User: The target is a bacterial YgjP-like metallopeptidase domain-containing protein.

Target sequence: MSALLYLQGYPESLLSQVNSLIEQGRLGEVLNKRYPQLHDIATDKALWNYVQEIKNRHLRSSAPLSKVAYDNKIHVLKHALGLHTAISRVQGNKLKAKAEIRVATVFRQAPEPFLRMIVVHELAHLKEKEHNKAFYQLCCHMEPDYHQLEFDTRLWLTHQALAGSA

Starting minibinder: MVTFKELMKIMKIYLGKLQKFLKSYKKTGSKEKNRKLINEVFYLFRVAQGKLNEFRDSGKGTEEELKEVDYYVKLIEKAENEFKRILLS

In silico complex, binder last:
């Protein structure tokens, strides 16, 4: 039951459908069919390059990054509408303040589309602090499948949590 | 802060987008071809859920208004069931 925290705020009918897949042992099958391969972006250096490529392609005017790293202190807990995000320190009175992006270590061994979704989410926060319409439009600009990937990431996190609690 | 009129407006827009997606998916059979509609449904889901929670928390609404809200919630749930089934497929 605690594993459904990643789906918190979704309609009860959805939770029932997900529970059915879990009871049938099929959640992993659905995810593996769609996302059969794990990415190889395993180091902070590789993650830096990965993030910078996406940033340079879509967000050239956004604040510069000072650090991109996997971080085991980042919890993937969230409000009903979003995933827990890394700390971003963009601007303010600090001259040339740079933002940091930290990615929960669970994404180190994930399908690449899920890593891409979380990176896109964090990059959008360089320009939009709130999960408003402009934020999601920016996410969808960088990744057209953003919402489907966010949903599938929540399923994947649920699946991961069930394996850990078993 | 959210009024009954505002809530009903957003719930009707959300239901309409759900139904538009379901109709388009029935024709195409393709999530990829309906990517824009899927994105709109996901965004409107967040907005509608937020407004519904705010309205219910306010304690506002006549008995008749609450009955109409419940009616649209049920319609939305039926459409959401099918939308989510497609997403899980």
């Amino acid at each position: 039951m605690s594993a459904l925290l990643y789906l918190q705020g979704y309609p009860e009918s959805l939770l029932s459908q997900v529970n059915s897949l879990i009871e049938q042992g099929r959640l992993g099958e659905v995810l593996n069919k769609r996302y059969p391969q794990l990415h190889d972006i395993a180091t902070d250096k590789a993650l830096w390059n990965y993030v910078q490529e996406i940033k340079n392609r879509h967000l050239r005017s956004s604040a510069p990054l000072s650090k991109v790293a996997y971080d085991n202190k980042i919890h993937v807990l969230k409000h009903a509408l979003g995933l827990h995000t890394a700390i971003s320190r963009v601007q303010g009175n600090k001259l040339k303040a740079k933002a940091e992006i930290r990615v929960a270590t669970v994404f180190r061994q994930a399908p690449e589309p899920f890593l891409r979704m979380i990176v896109v989410h964090e990059l959008a926060h360089l320009k939009e602090k709130e999960h408003n319409k402009a934020f999601y439009q920016l996410c969808c600009h960088m990744e057209p499948d953003y919402h489907q990937l966010e949903f599938d990431t929540r399923l994947w996190l649920t699946h991961q949590a069930l394996a850990g609690s078993a | 802060m959210v009024t009954f009129k505002e809530l009903m407006k957003i719930m009707k827009i959300y239901l309409g987008k759900l139904q538009k997606f379901l109709k388009s998916y029935k024709k195409t059979g393709s999530k990829e071809k309906n990517r824009k509609l899927i994105n709109e449904v996901f965004y409107l889901f967040r907005v509608a859920q937020g407004k519904l929670n705010e309205f219910r928390d306010s304690g506002k609404g006549t008995e008749e208004e609450l009955k109409e809200v419940d009616y649209y919630v049920k319609l939305i749930e039926k459409a959401e069931n099918e939308f989510k089934r497609i997403l899980l497929s």

All structures and binding outcomes here are computed, not measured.

What does K84W do? K84, on the binder's third helix, lies against target Y10 and L14.

Advisor: Predicted affinity rises sharply, and this mutant becomes the parent sequence. W84 keeps both contacts and adds target P11 and F151. A broad aromatic ring probably covers this hydrophobic patch better than a slender, charged lysine.

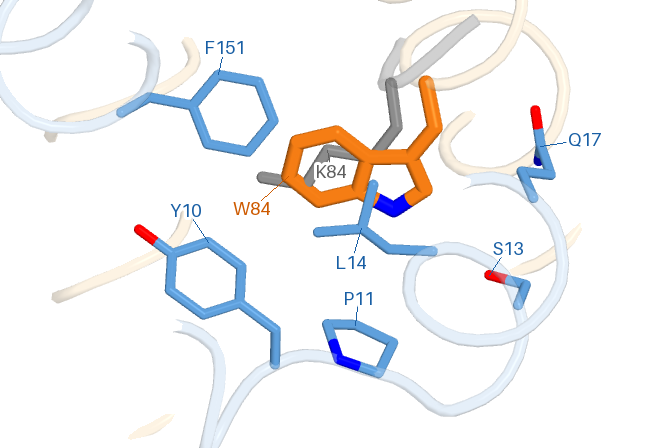
K84W with target Y10, P11, L14 and F151, showing the old side chain in gray, the new in orange and target residues in blue. Only one of the repeated predictions is pictured each time, with dashes for its possible hydrogen bonds; the text counts only contacts that most of the models share.

User: What about N39L, on helix 2? N39 touches target D145 and hydrogen-bonds to the backbone of H147 and Q148.

Advisor: This mutant is predicted to bind much more weakly, so N39 stays. Leucine rests against target D145 and Q148, but its side chain cannot form hydrogen bonds, which likely leaves polar backbone groups without a partner.

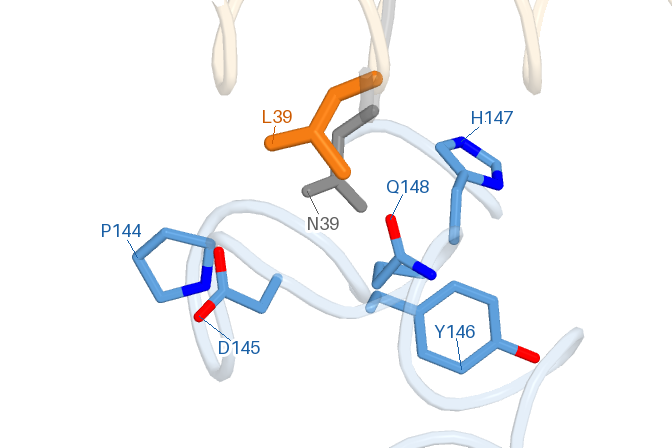
N39L beside target D145, H147 and Q148.

User: And L87A? Binder L87, on helix 3, makes a backbone hydrogen bond to target R34.

Advisor: The replacement is predicted to improve binding and joins K84W in the parent sequence. A87 keeps that bond, adds another from its backbone to target Q148, and touches F151. A smaller side chain may let the helix settle closer to the target.

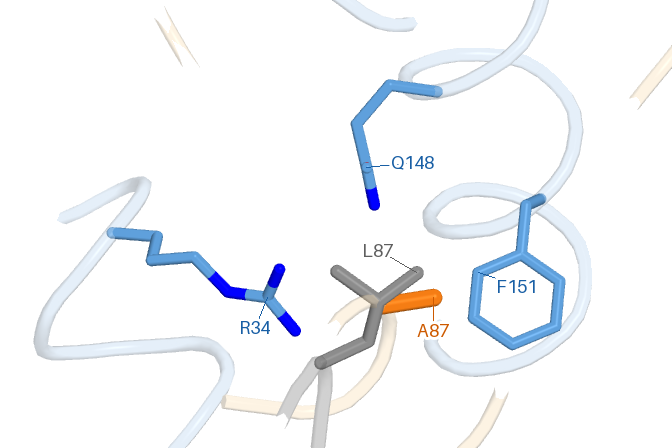
L87A with target R34, Q148 and F151.

User: Binder E80, on the same helix, only grazes target P11. How does E80Y fare?

Advisor: Predicted affinity falls steeply, and E80 is kept. Tyrosine makes fuller contact with target P11, while binder R35, N39 and Y43 lose some packing. Similar shifts could be incidental, so the contacts do not clearly explain the drop.

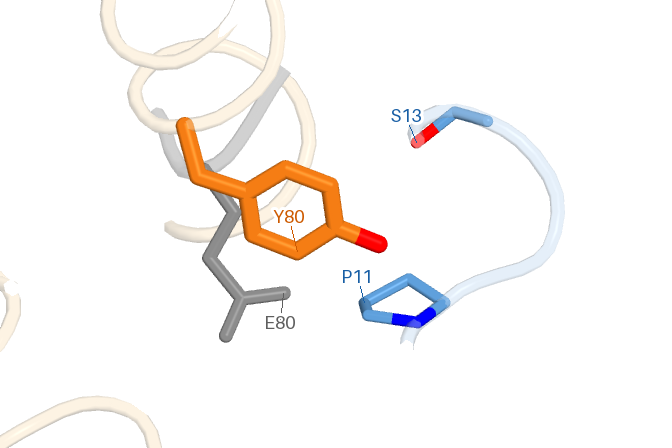
E80Y near target P11 and S13.

User: What happens with F45A? The ring of F45, on helix 2, sits against target Y10 and P11.

Advisor: Predicted binding is about the same, and the parent sequence keeps F45. Alanine still touches target P11 but loses Y10, suggesting that this ring is dispensable.

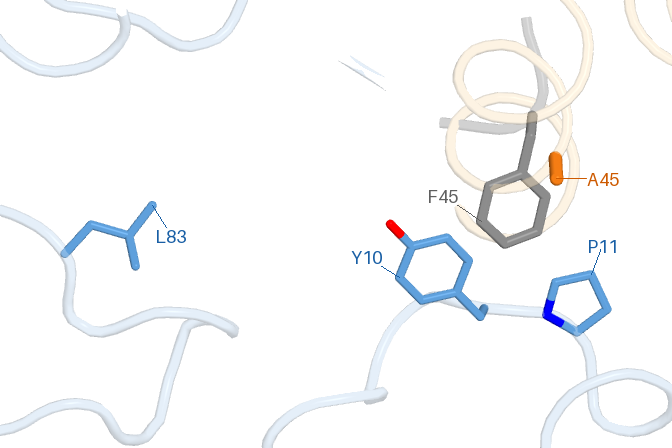
F45A with target Y10, P11 and L83.

User: Further along helix 2, Q49 hydrogen-bonds to the backbone of target G9. What does Q49N do?

Advisor: It is expected neither to help nor to hurt, so Q49 remains. Asparagine makes the same bond, its shorter amide side chain apparently still within reach.

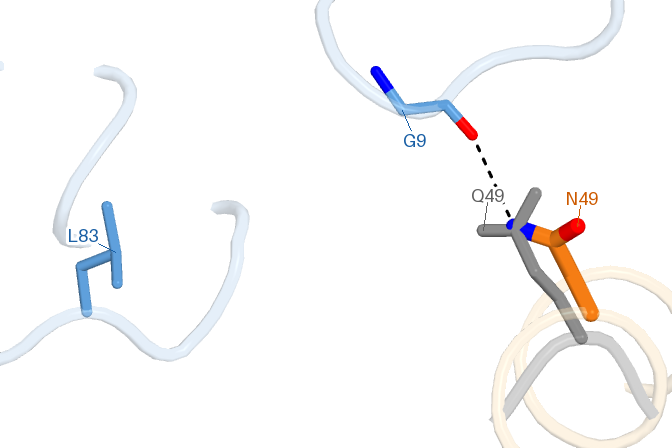
Q49N near target G9 and L83.

User: How about W84F, where the tryptophan contacts target Y10, P11, L14 and F151?

Advisor: Predicted affinity holds steady, and W84 stays. Phenylalanine reaches the same residues, which suggests that the patch suits a large aromatic group without needing tryptophan specifically.

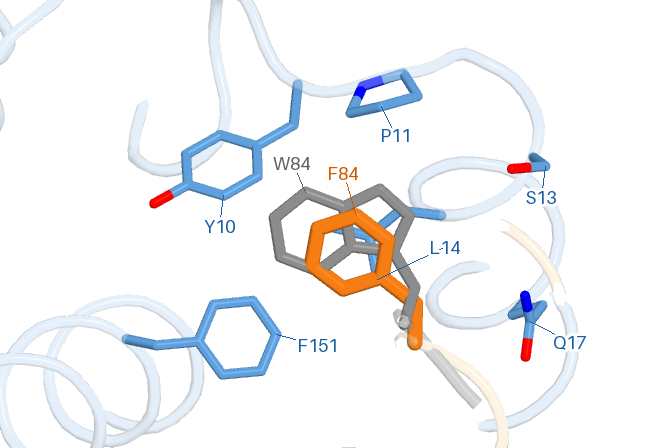
W84F among target Y10, P11, L14 and F151.

User: Next door, binder R85 hydrogen-bonds through its backbone to target Q17. What is the effect of R85V?

Advisor: Little change in binding is predicted, so R85 is retained. Valine preserves the bond, which does not involve the side chain.

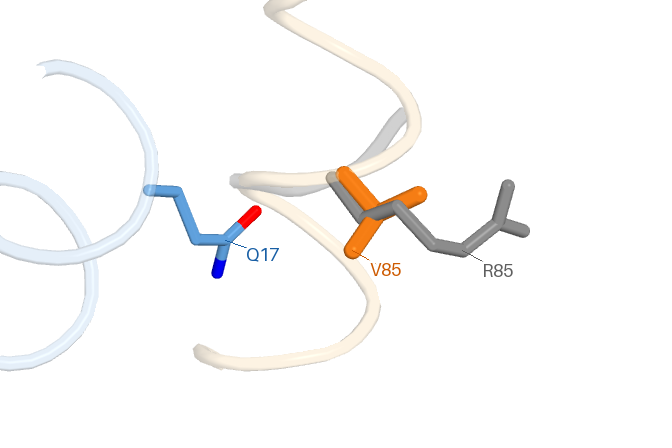
R85V beside target Q17.

User: And R35H? R35, on helix 2, leans on target P144 and D145 and forms a salt bridge with the latter.

Advisor: The complex is predicted to be about as stable, and the parent sequence stands. Histidine hydrogen-bonds to target D145, perhaps compensating for the lost salt bridge and packing.

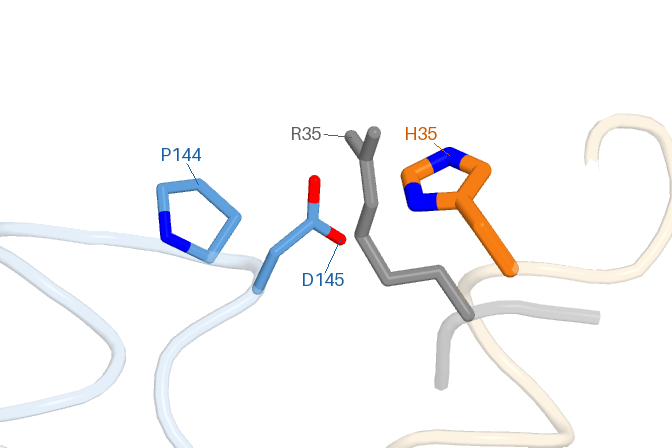
R35H with target P144 and D145.

User: Binder Y43, also on helix 2, lies against target K133 and Y136. What comes of Y43W?

Advisor: The mutant is predicted to bind about as tightly, so Y43 stays. Tryptophan keeps both contacts and reaches target N132, but the extra surface seems to add little.

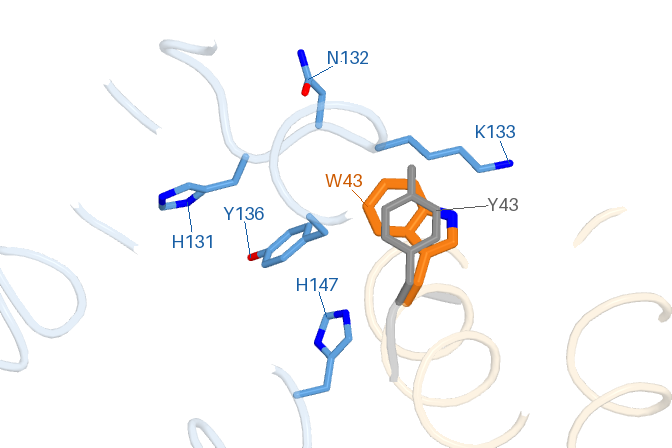
Y43W with target N132, K133 and Y136.

User: What about R85K, at the arginine whose backbone bonds to target Q17?

Advisor: Predicted affinity is essentially unchanged, and R85 remains. Lysine keeps the bond, as valine does, so neither charge nor length appears important here.

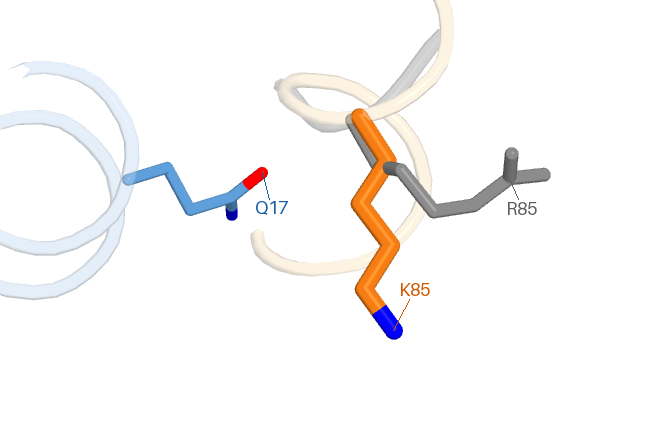
R85K next to target Q17.

User: Binder A87 touches target F151 and makes backbone hydrogen bonds to R34 and Q148. How does A87T compare?

Advisor: It comes out level in predicted binding, leaving A87 in place. Threonine retains only the bond to target R34. Alanine's advantage over leucine may therefore owe more to reduced bulk than to its added contacts.

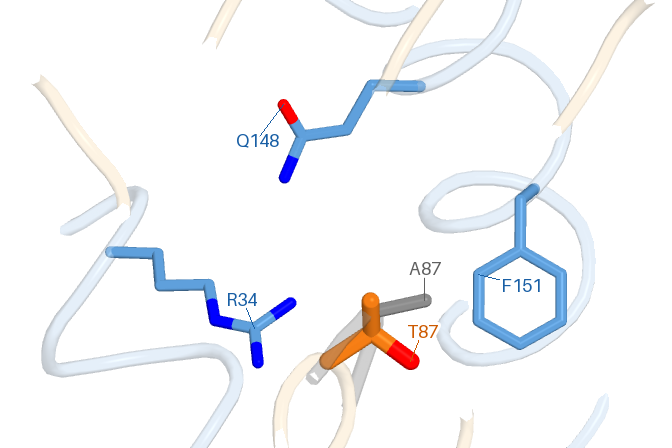
A87T with target R34, Q148 and F151.

User: What does V41I do? V41, on helix 2, has no consistent contact with the target.

Advisor: No real change in affinity is expected, and V41 is kept. Isoleucine does not engage the target either, probably leaving its extra carbon with nothing to contribute.

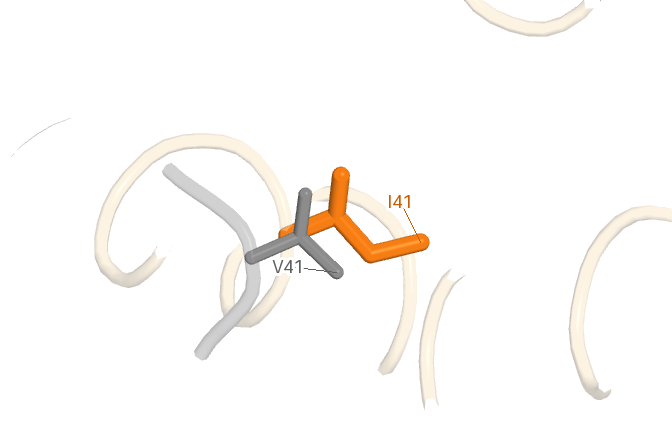
V41I, with no target residue near enough to draw.

User: And Q49G, at the glutamine that bonds to the backbone of target G9?

Advisor: The replacement is predicted to be neutral, so Q49 stays. Glycine loses the bond and just brushes target H84, which binder F45 now contacts. The bond appears to be optional.

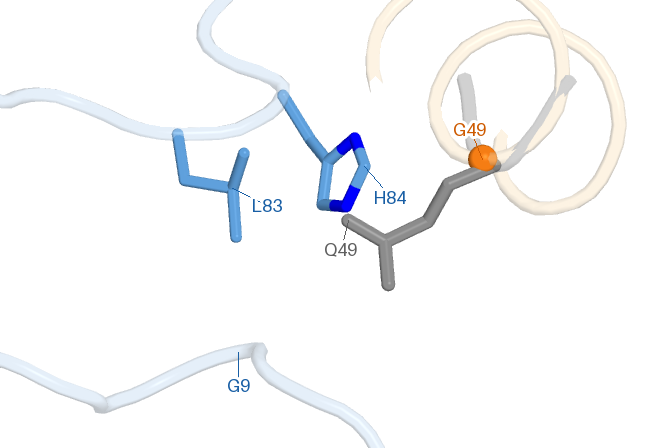
Q49G near target G9, L83 and H84.

User: Binder R46, on helix 2, touches and hydrogen-bonds to target Y136 and forms a salt bridge with E150. What happens with R46F?

Advisor: Predicted affinity hardly moves, and the parent sequence keeps R46. Phenylalanine gives up those interactions and meets target Y10 instead, so aromatic packing may offset the polar losses.

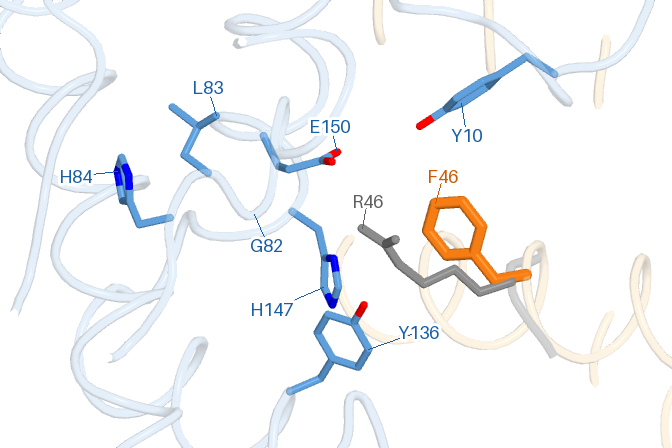
R46F with target Y10, Y136 and E150.

User: How about E54W? E54, on helix 2, makes no lasting target contact.

Advisor: Binding is predicted to stay much the same, so E54 remains. Tryptophan finds no steady partner either, likely because the position lies outside the interface.

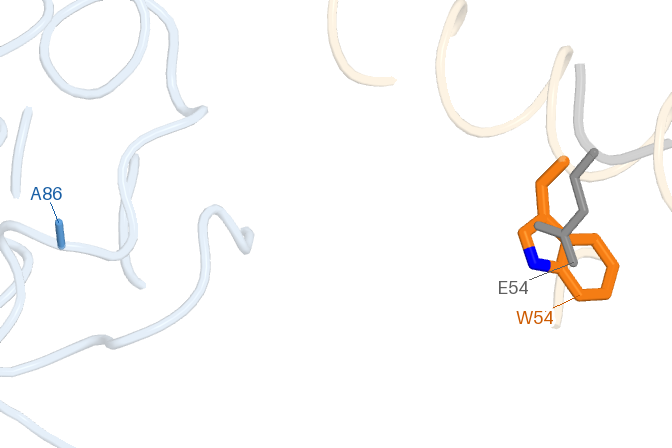
E54W with target A86.

User: Which design is best overall, and what does this target want from a binder?

Advisor: The best is K84W+L87A, predicted to bind far more tightly than the starting minibinder.

Its sequence: MVTFKELMKIMKIYLGKLQKFLKSYKKTGSKEKNRKLINEVFYLFRVAQGKLNEFRDSGKGTEEELKEVDYYVKLIEKAENEFWRIALS

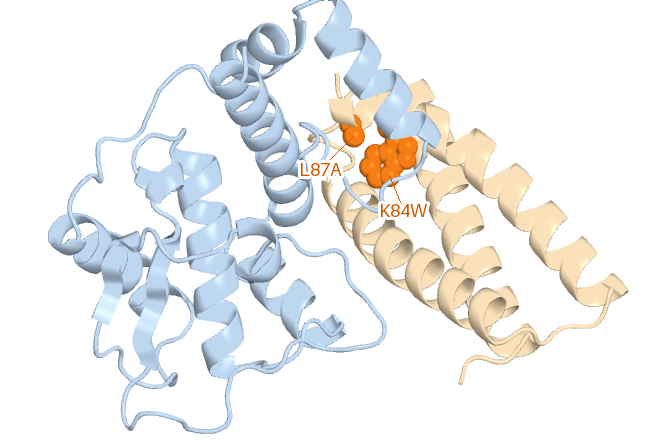
The whole complex, with the target in pale blue, the binder in pale orange and the K84W+L87A side chains as orange spheres.

The predictions favor a large aromatic residue, W or F, at binder position 84, covering target Y10, P11, L14 and F151. They favor a small residue, A or T, at 87, near target R34. At 39 they favor asparagine, which can hydrogen-bond to the target backbone between P144 and Q148, although its exact partners vary among mutants. Binder F42 and L88 add hydrophobic packing around target F151, but no replacement tests them.

Binder positions 35, 43, 45, 46, 49 and 85 contact the target yet tolerate the single replacements tried, as do 41 and 54 away from the interface. The choices to avoid, by these predictions, are leucine at 39 or 87, lysine at 84 and tyrosine at 80.